# A nanobody against an archaeal RNA-binding protein

The nanobody covers a patch of an archaeal RNA-binding protein where strands, loops and a short stretch of helix meet. The patch offers a cluster of hydrophobic side chains, backbone groups available for hydrogen bonding, and several charged residues.

Target sequence: MNKLTIGSKCVIYSVASHDSIMKTTGIFRGFVALGEDTSLSIELGEEHGELKGKIRLIPMGSIAAVDVIELAEEEEEEDEGEKIYYS

Starting nanobody: QVQLQESGGGLVQAGGSLRLSCTTSGFTFPVISISWFRQAPGEEREFVGAINIAFGFTDYADSVKGRFTISRDNAKNTFYLQMNSLKTEDTAVYYCAKLNGLGFTHNPNAYDYWGQGTQVTVSS

Predicted structure:
């Protein structure tokens, strides 16, 4: 089963006013609750010019389609890979 | 001929459990998000919860959180609402619903497709 993982590069197509479609390109960073509803948090890519690196919140209910450009690897559990360092 | 069809409703004693099914058919693409709403007599439809498989996300109304679980049968395009620790205030007609597109919202008036509903009655 494939799901859109956090860190994936994607294009989100969402419905804006008057039946127009907004195209958002960037990195999926997770979910943000705004009031009762949930939005996707997208870190904008270079395609958005001066807004590169900013966060766009896209309401879940507005999402028409998603193009997955690069699926991020899912995080695996590790039992012995964690180390604590003190100076 | 897009269809959503609920099943599994019935009468159950308080503290009991019930599992509702929402069968999807007629959609061009596999359904990846389904929402559950309920409506008691004289009240508006109330958001119960939703699942979005593509984002791996579930959301539940506070009144059912911890008691209800939504899941999907990957083989059959069927979504489930598992209801545990039922209370008399859970008595309602339960509906599954779907937006066009890939998402969900708590606002029942935004939904494009609805099932016909299944009655759940919780007796004391």
């Amino acid at each position: 089963m494939n799901k859109l993982t956090i860190g994936s590069k994607c294009v989100i197509y969402s419905v804006a006013s008057h039946d127009s479609i907004m195209k958002t390109t960037g990195i999926f960073r997770g979910f943000v609750a705004l009031g009762e509803d949930t939005s996707l948090s997208i870190e904008l890519g270079e395609e958005h010019g001066e807004l590169k690196g900013k966060i766009r919140l896209i309401p879940m209910g507005s999402i028409a389609a998603v193009d997955v450009i690069e699926l991020a690897e899912e995080e695996e559990e590790e039992d012995e890979g964690e180390k604590i360092y003190y100076s | 001929q897009v269809q959503l069809q609920e099943s599994g409703g019935g009468l159950v004693q308080a503290g009991g459990s019930l599992r509702l099914s929402c069968t999807t058919s007629g959609f061009t693409f596999p359904v990846i998000s389904i929402s559950w709403f309920r409506q008691a007599p004289g009240e508006e439809r109330e958001f119960v919860g939703a699942i979005n498989i593509a984002f791996g996300f579930t959301d539940y109304a506070d009144s059912v959180k911890g008691r209800f679980t939504i899941s999907r049968d990957n083989a059959k395009n069927t979504f489930y609402l598992q209801m545990n620790s039922l209370k008399t205030e859970d008595t309602a007609v339960y509906y599954c619903a779907k937006l066009n597109g890939l998402g969900f919202t708590h606002n029942p008036n935004a939904y494009d497709y609805w099932g016909q509903g299944t009655q759940v009655t919780v007796s004391s």

Residues are numbered sequentially along each chain, without an antibody numbering scheme. In the binder's CDR2 loop, A54 pairs with the backbone of target L4, N52 meets target M60, and F55 and F57 both contact target F31. In CDR3, L102 and F104 pair with the backbone of target I63 and G61, while T105 and H106 hydrogen-bond to target D37.

All structures and binding effects here are computed, and none has been tested experimentally. Each candidate is compared with the parent sequence, the best design up to that point.

## CDR2 and the surface around target M60

Let's talk about G56V+F104Q. It is predicted to hurt binding badly. In the parent sequence, G56 only grazes target K3, while F104 rests against target M60 and makes a backbone hydrogen bond with G61. The candidate cannot be placed reliably on the target. Trading an aromatic ring for a polar amide may be costly, but valine could also be responsible.

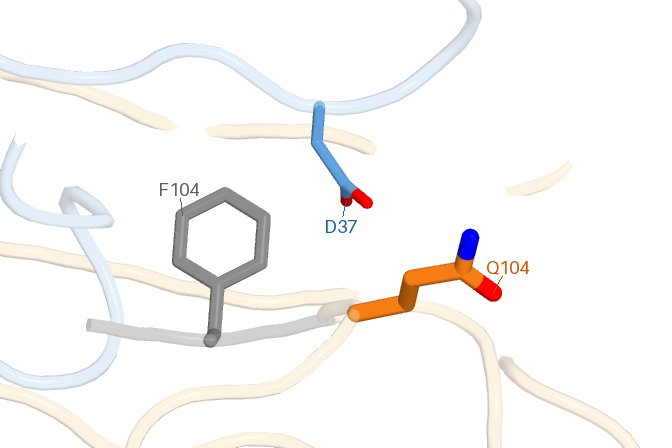
F104Q near target D37, with the old binder laid onto the new pose, the old side chain gray, the new one orange and the target's residues blue. Each close-up shows one of several predicted models, with close polar atoms joined by dashes; the text follows the consensus of the predictions, so the two can differ.

For the G56D+F57Y variant, predicted affinity improves. Where glycine offered almost nothing, D56 lies against target K3 and forms a salt bridge with it. Y57 keeps the old ring's contacts with target F31 and T38, reaches M60 and adds a hydrogen bond to T38. Both substitutions suit their surroundings, so neither can take sole credit. This candidate becomes the parent sequence.

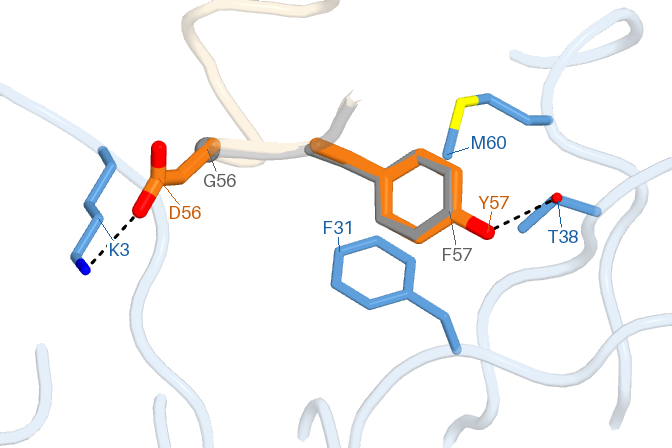
G56D+F57Y with target K3, F31, T38 and M60.

F55R in the binder is expected to lower affinity sharply. F55 nestles among target L4, F31, L40, M60 and I63, all hydrophobic. With arginine, no dependable binding arrangement emerges, probably because this cluster offers nothing to compensate a buried charge.

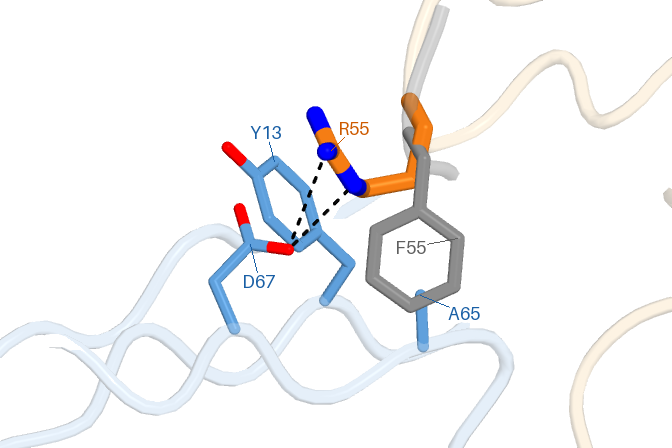
F55R with target Y13, A65 and D67, the old binder laid onto the new pose.

Let's talk about F55T. It, too, severely hurts predicted binding, and the nanobody's placement becomes uncertain. Threonine is neutral, so charge cannot be the whole explanation at this position. A short, polar side chain presumably cannot span the cluster that the phenyl ring covers.

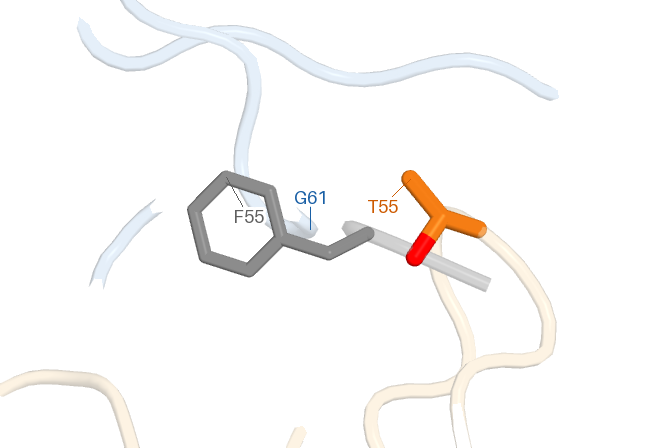
F55T with target G61, the old binder superimposed on the new pose.

## CDR3 along target residues 61 to 66

For the G101Y variant, computed affinity declines. Binder G101 only brushes target I63 and A64, so there is little direct contact to lose. The tyrosine candidate has no trustworthy bound structure, which leaves the cause unclear.

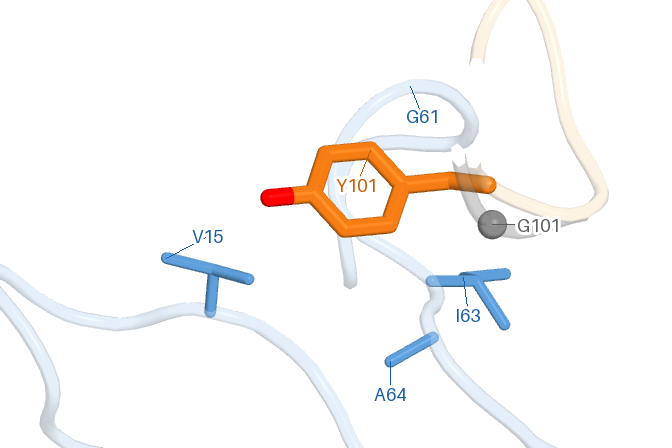
G101Y with target V15, G61, I63 and A64.

G101R in the binder is expected to leave affinity about the same. Arginine reaches further than glycine, lying against target V15 and S62 and hydrogen-bonding to the backbone of G61. A large residue can therefore fit, but its contacts may merely repay the cost of replacing a flexible glycine. The parent sequence keeps G101.

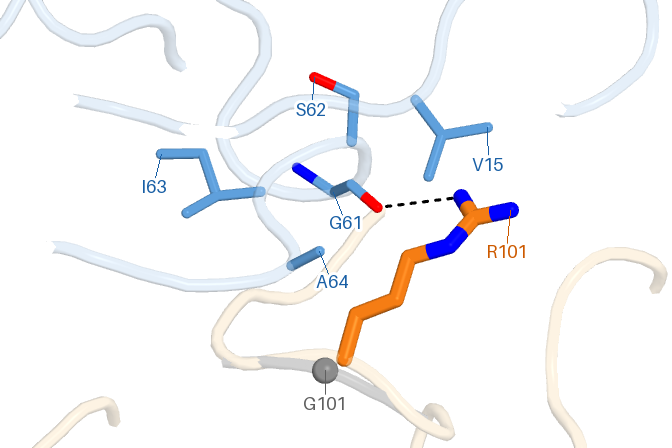
G101R with target V15, G61, S62, I63 and A64.

Let's talk about L102R. It is predicted to weaken binding greatly. L102 pairs with the backbone of target I63 and lies across I63, A64 and A65. The arginine candidate finds no convincing position, which suggests that this nonpolar stretch suits leucine much better than a long, charged side chain.

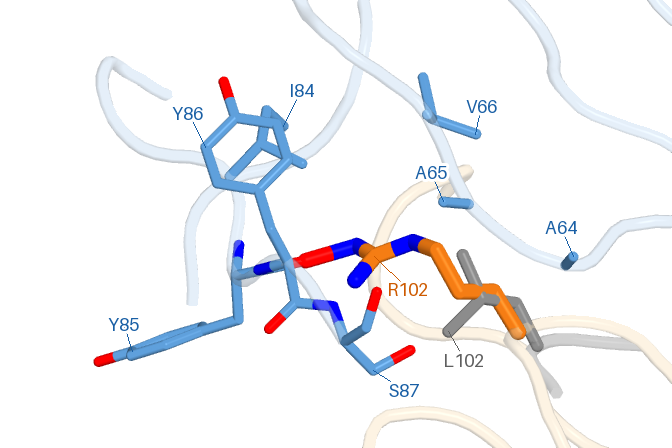
L102R with target A64 to V66 and I84 to S87.

For the L99D+G103D variant, modelled affinity falls steeply. In the parent sequence, L99 leans on target G61, and G103 skims target M60, G61 and I63. The new contacts cannot be assigned with confidence. Carboxylates beside this uncharged surface are plausibly unfavorable, though the effects of the two substitutions cannot be separated.

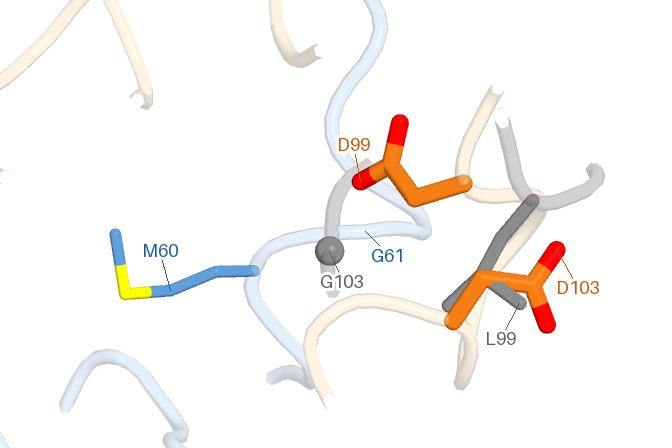
L99D+G103D with target M60 and G61, the old binder laid onto the new pose.

G101A in the binder is expected to lower affinity. Glycine's faint contacts with target I63 and A64 give way to equally faint ones with G61 and I63, which does not explain the loss. One reading of all the variants at 101 is that replacing glycine carries a cost, and only arginine recovers it through new contacts.

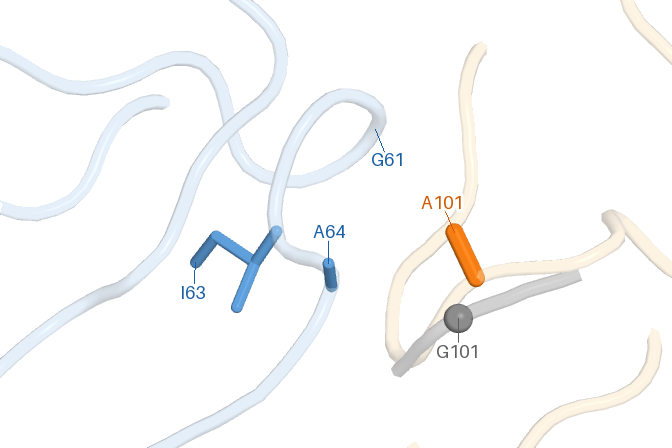
G101A with target G61, I63 and A64.

## CDR2 beside the target's N-terminus and hydrophobic cluster

Let's talk about I53V. It leaves predicted binding essentially unchanged. Binder I53 sits at the margin of the interface, just reaching target N2 and K3, and valine still grazes K3. Removing one carbon from such a lightly engaged side chain appears to matter little, and the substitution is not carried forward.

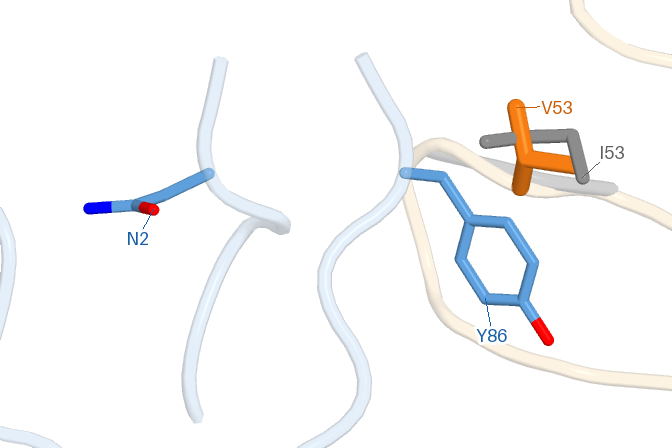
I53V with target N2 and Y86.

For the F55M+D56G variant, predicted affinity drops heavily. The candidate gives up both the ring in the target's hydrophobic cluster and the carboxylate paired with target K3, and its docking is unreliable. Methionine is itself hydrophobic, but this pair cannot tell us whether it would serve at 55 on its own.

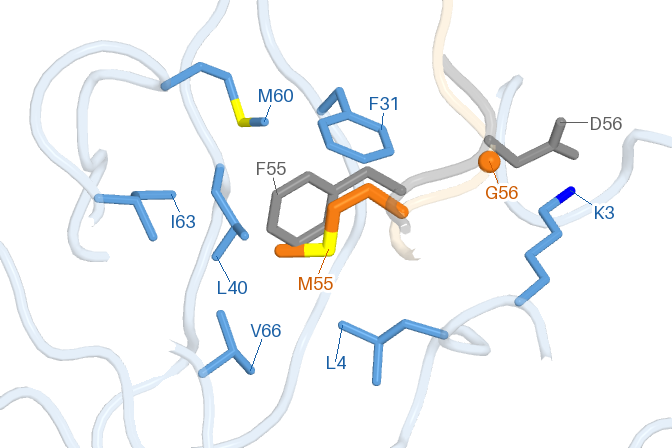
F55M+D56G with target K3, L4, F31, L40, M60, I63 and V66.

A54L in the binder is expected to raise affinity. Alanine contributes a backbone hydrogen bond with target L4. Leucine preserves that bond and also presses against target L4 and V66, so the gain probably comes from covering more nonpolar surface next to binder F55. A54L joins G56D and F57Y in the parent sequence.

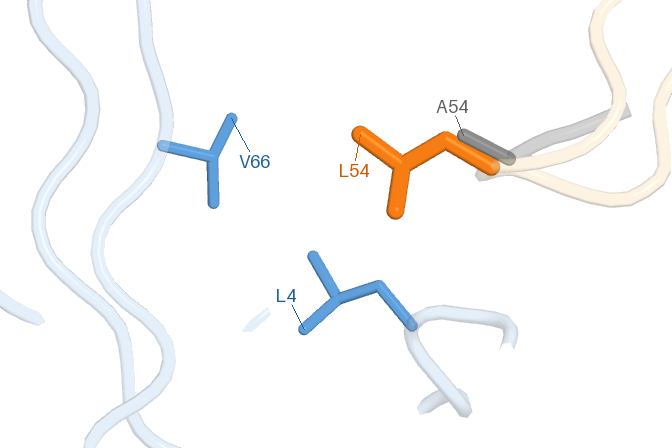
A54L with target L4 and V66.

Let's talk about F55H+F104Y. It does major harm to predicted binding. In the current parent sequence, F55 contacts target L4, F28, F31, L40 and I63, while F104 still engages target M60 and G61. Both replacements are aromatic but more polar, and no credible complex results. Keeping a ring is apparently not enough, although either position could account for the loss.

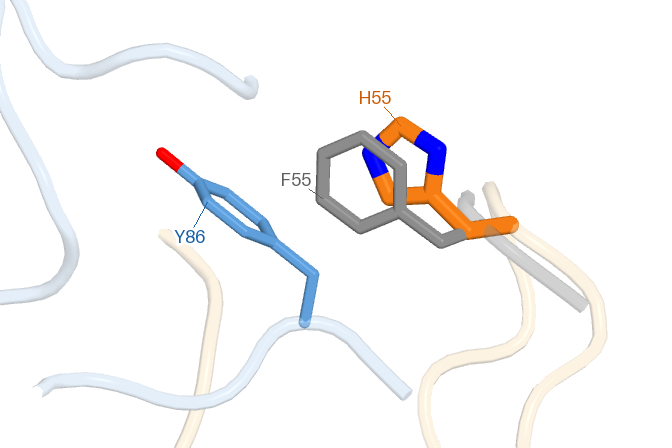
F55H with target Y86, the old binder superimposed on the new pose.

For the I53H variant, computed affinity improves. Isoleucine lightly touches target M1, N2 and K3, and histidine only grazes K3, so its own contacts do not explain the gain. Binder F55 does pick up a contact with target V66, which may reflect a subtle adjustment of the loop. I53H is carried into the parent sequence.

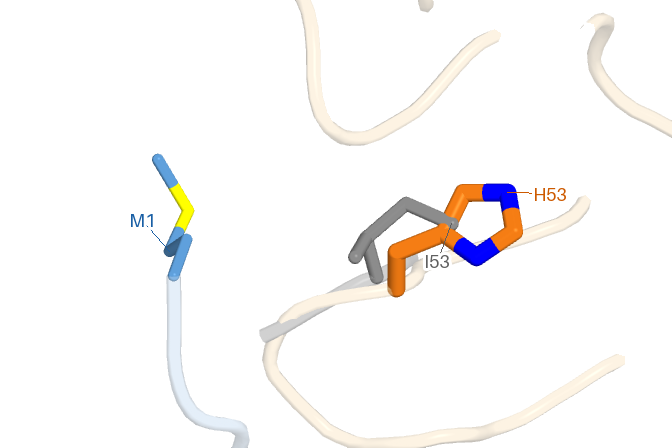
I53H with target M1.

## Contacts with target M60, G61 and K3

L99N+F104L in the binder is expected to reduce affinity drastically. L99 ordinarily sits against target G61, and F104 covers target M60 while bonding to the G61 backbone. The candidate's binding geometry is unresolved. A polar residue at 99, a smaller one at 104, or both may loosen the hold on this short helix.

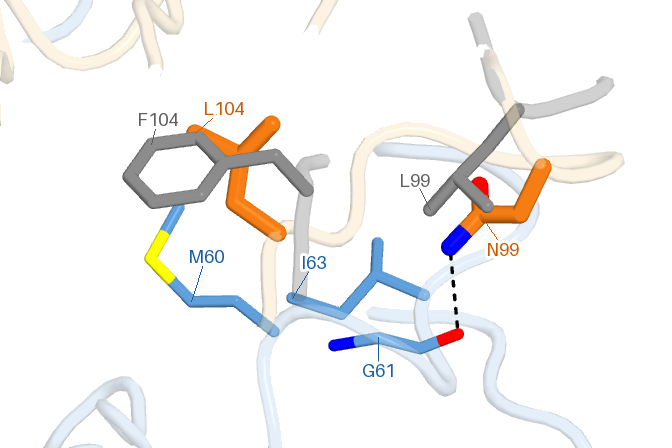
L99N+F104L with target M60, G61 and I63.

Let's talk about D56Y+F104N. Predicted binding is far weaker. Replacing D56 removes a negative charge close to target E77, but it also sacrifices the salt bridge with target K3, while F104N takes away the ring that covers target M60. No reliable complex is obtained. Any relief from charge repulsion seems to be outweighed by one or both losses.

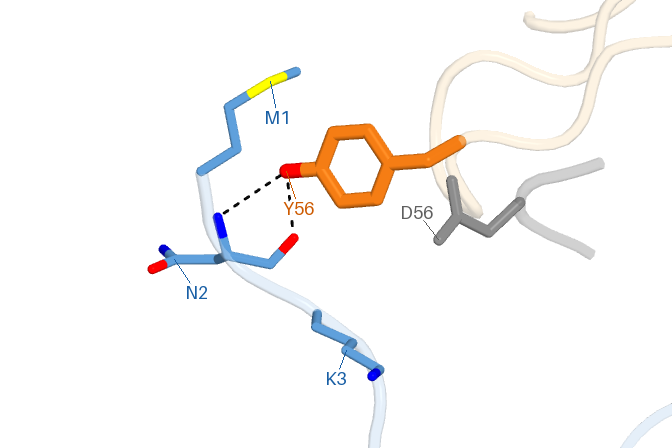
D56Y with target M1, N2 and K3, the old binder laid onto the new pose.

## The interface as a whole

The best design in the series is I53H+A54L+G56D+F57Y. It is predicted to bind far better than the starting nanobody, and its interface is modelled with confidence.

Final sequence: QVQLQESGGGLVQAGGSLRLSCTTSGFTFPVISISWFRQAPGEEREFVGAINHLFDYTDYADSVKGRFTISRDNAKNTFYLQMNSLKTEDTAVYYCAKLNGLGFTHNPNAYDYWGQGTQVTVSS

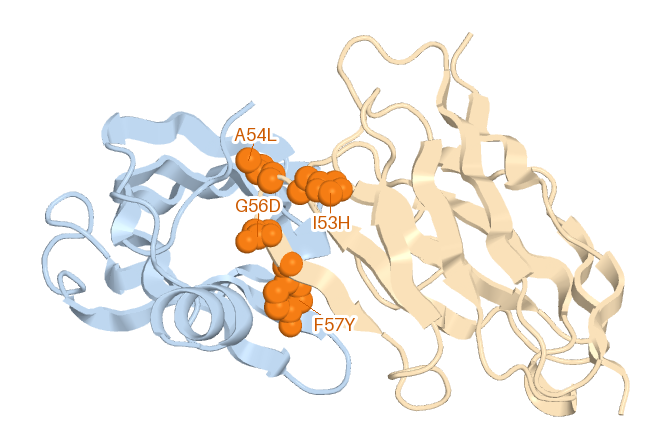
The final complex, with the target pale blue, the binder pale orange and the side chains that differ from the start as orange spheres.

The predictions favor a hydrophobic center supported by backbone hydrogen bonds. Binder position 55 is best served by phenylalanine, set among target L4, F31, L40, M60, I63 and V66, and position 102 by leucine along target I63 to V66. Binder F104 and L99 are worth keeping against the target's M60 and G61, although neither is ever substituted alone. Binder T105 and H106 retain their hydrogen bonds to target D37, with no alternatives tested.

Around that center, the predictions favor leucine at binder position 54, though only its backbone bond to target L4 stands out in the final model. They also favor aspartate at 56 together with tyrosine at 57, which complement target K3 and T38, and histidine at 53 for less certain reasons. At 101, nothing tried improves on glycine. The substitutions to avoid are charged or small polar residues at 55, arginine at 102, alanine or tyrosine at 101, and combinations that remove F104 or the D56 salt bridge.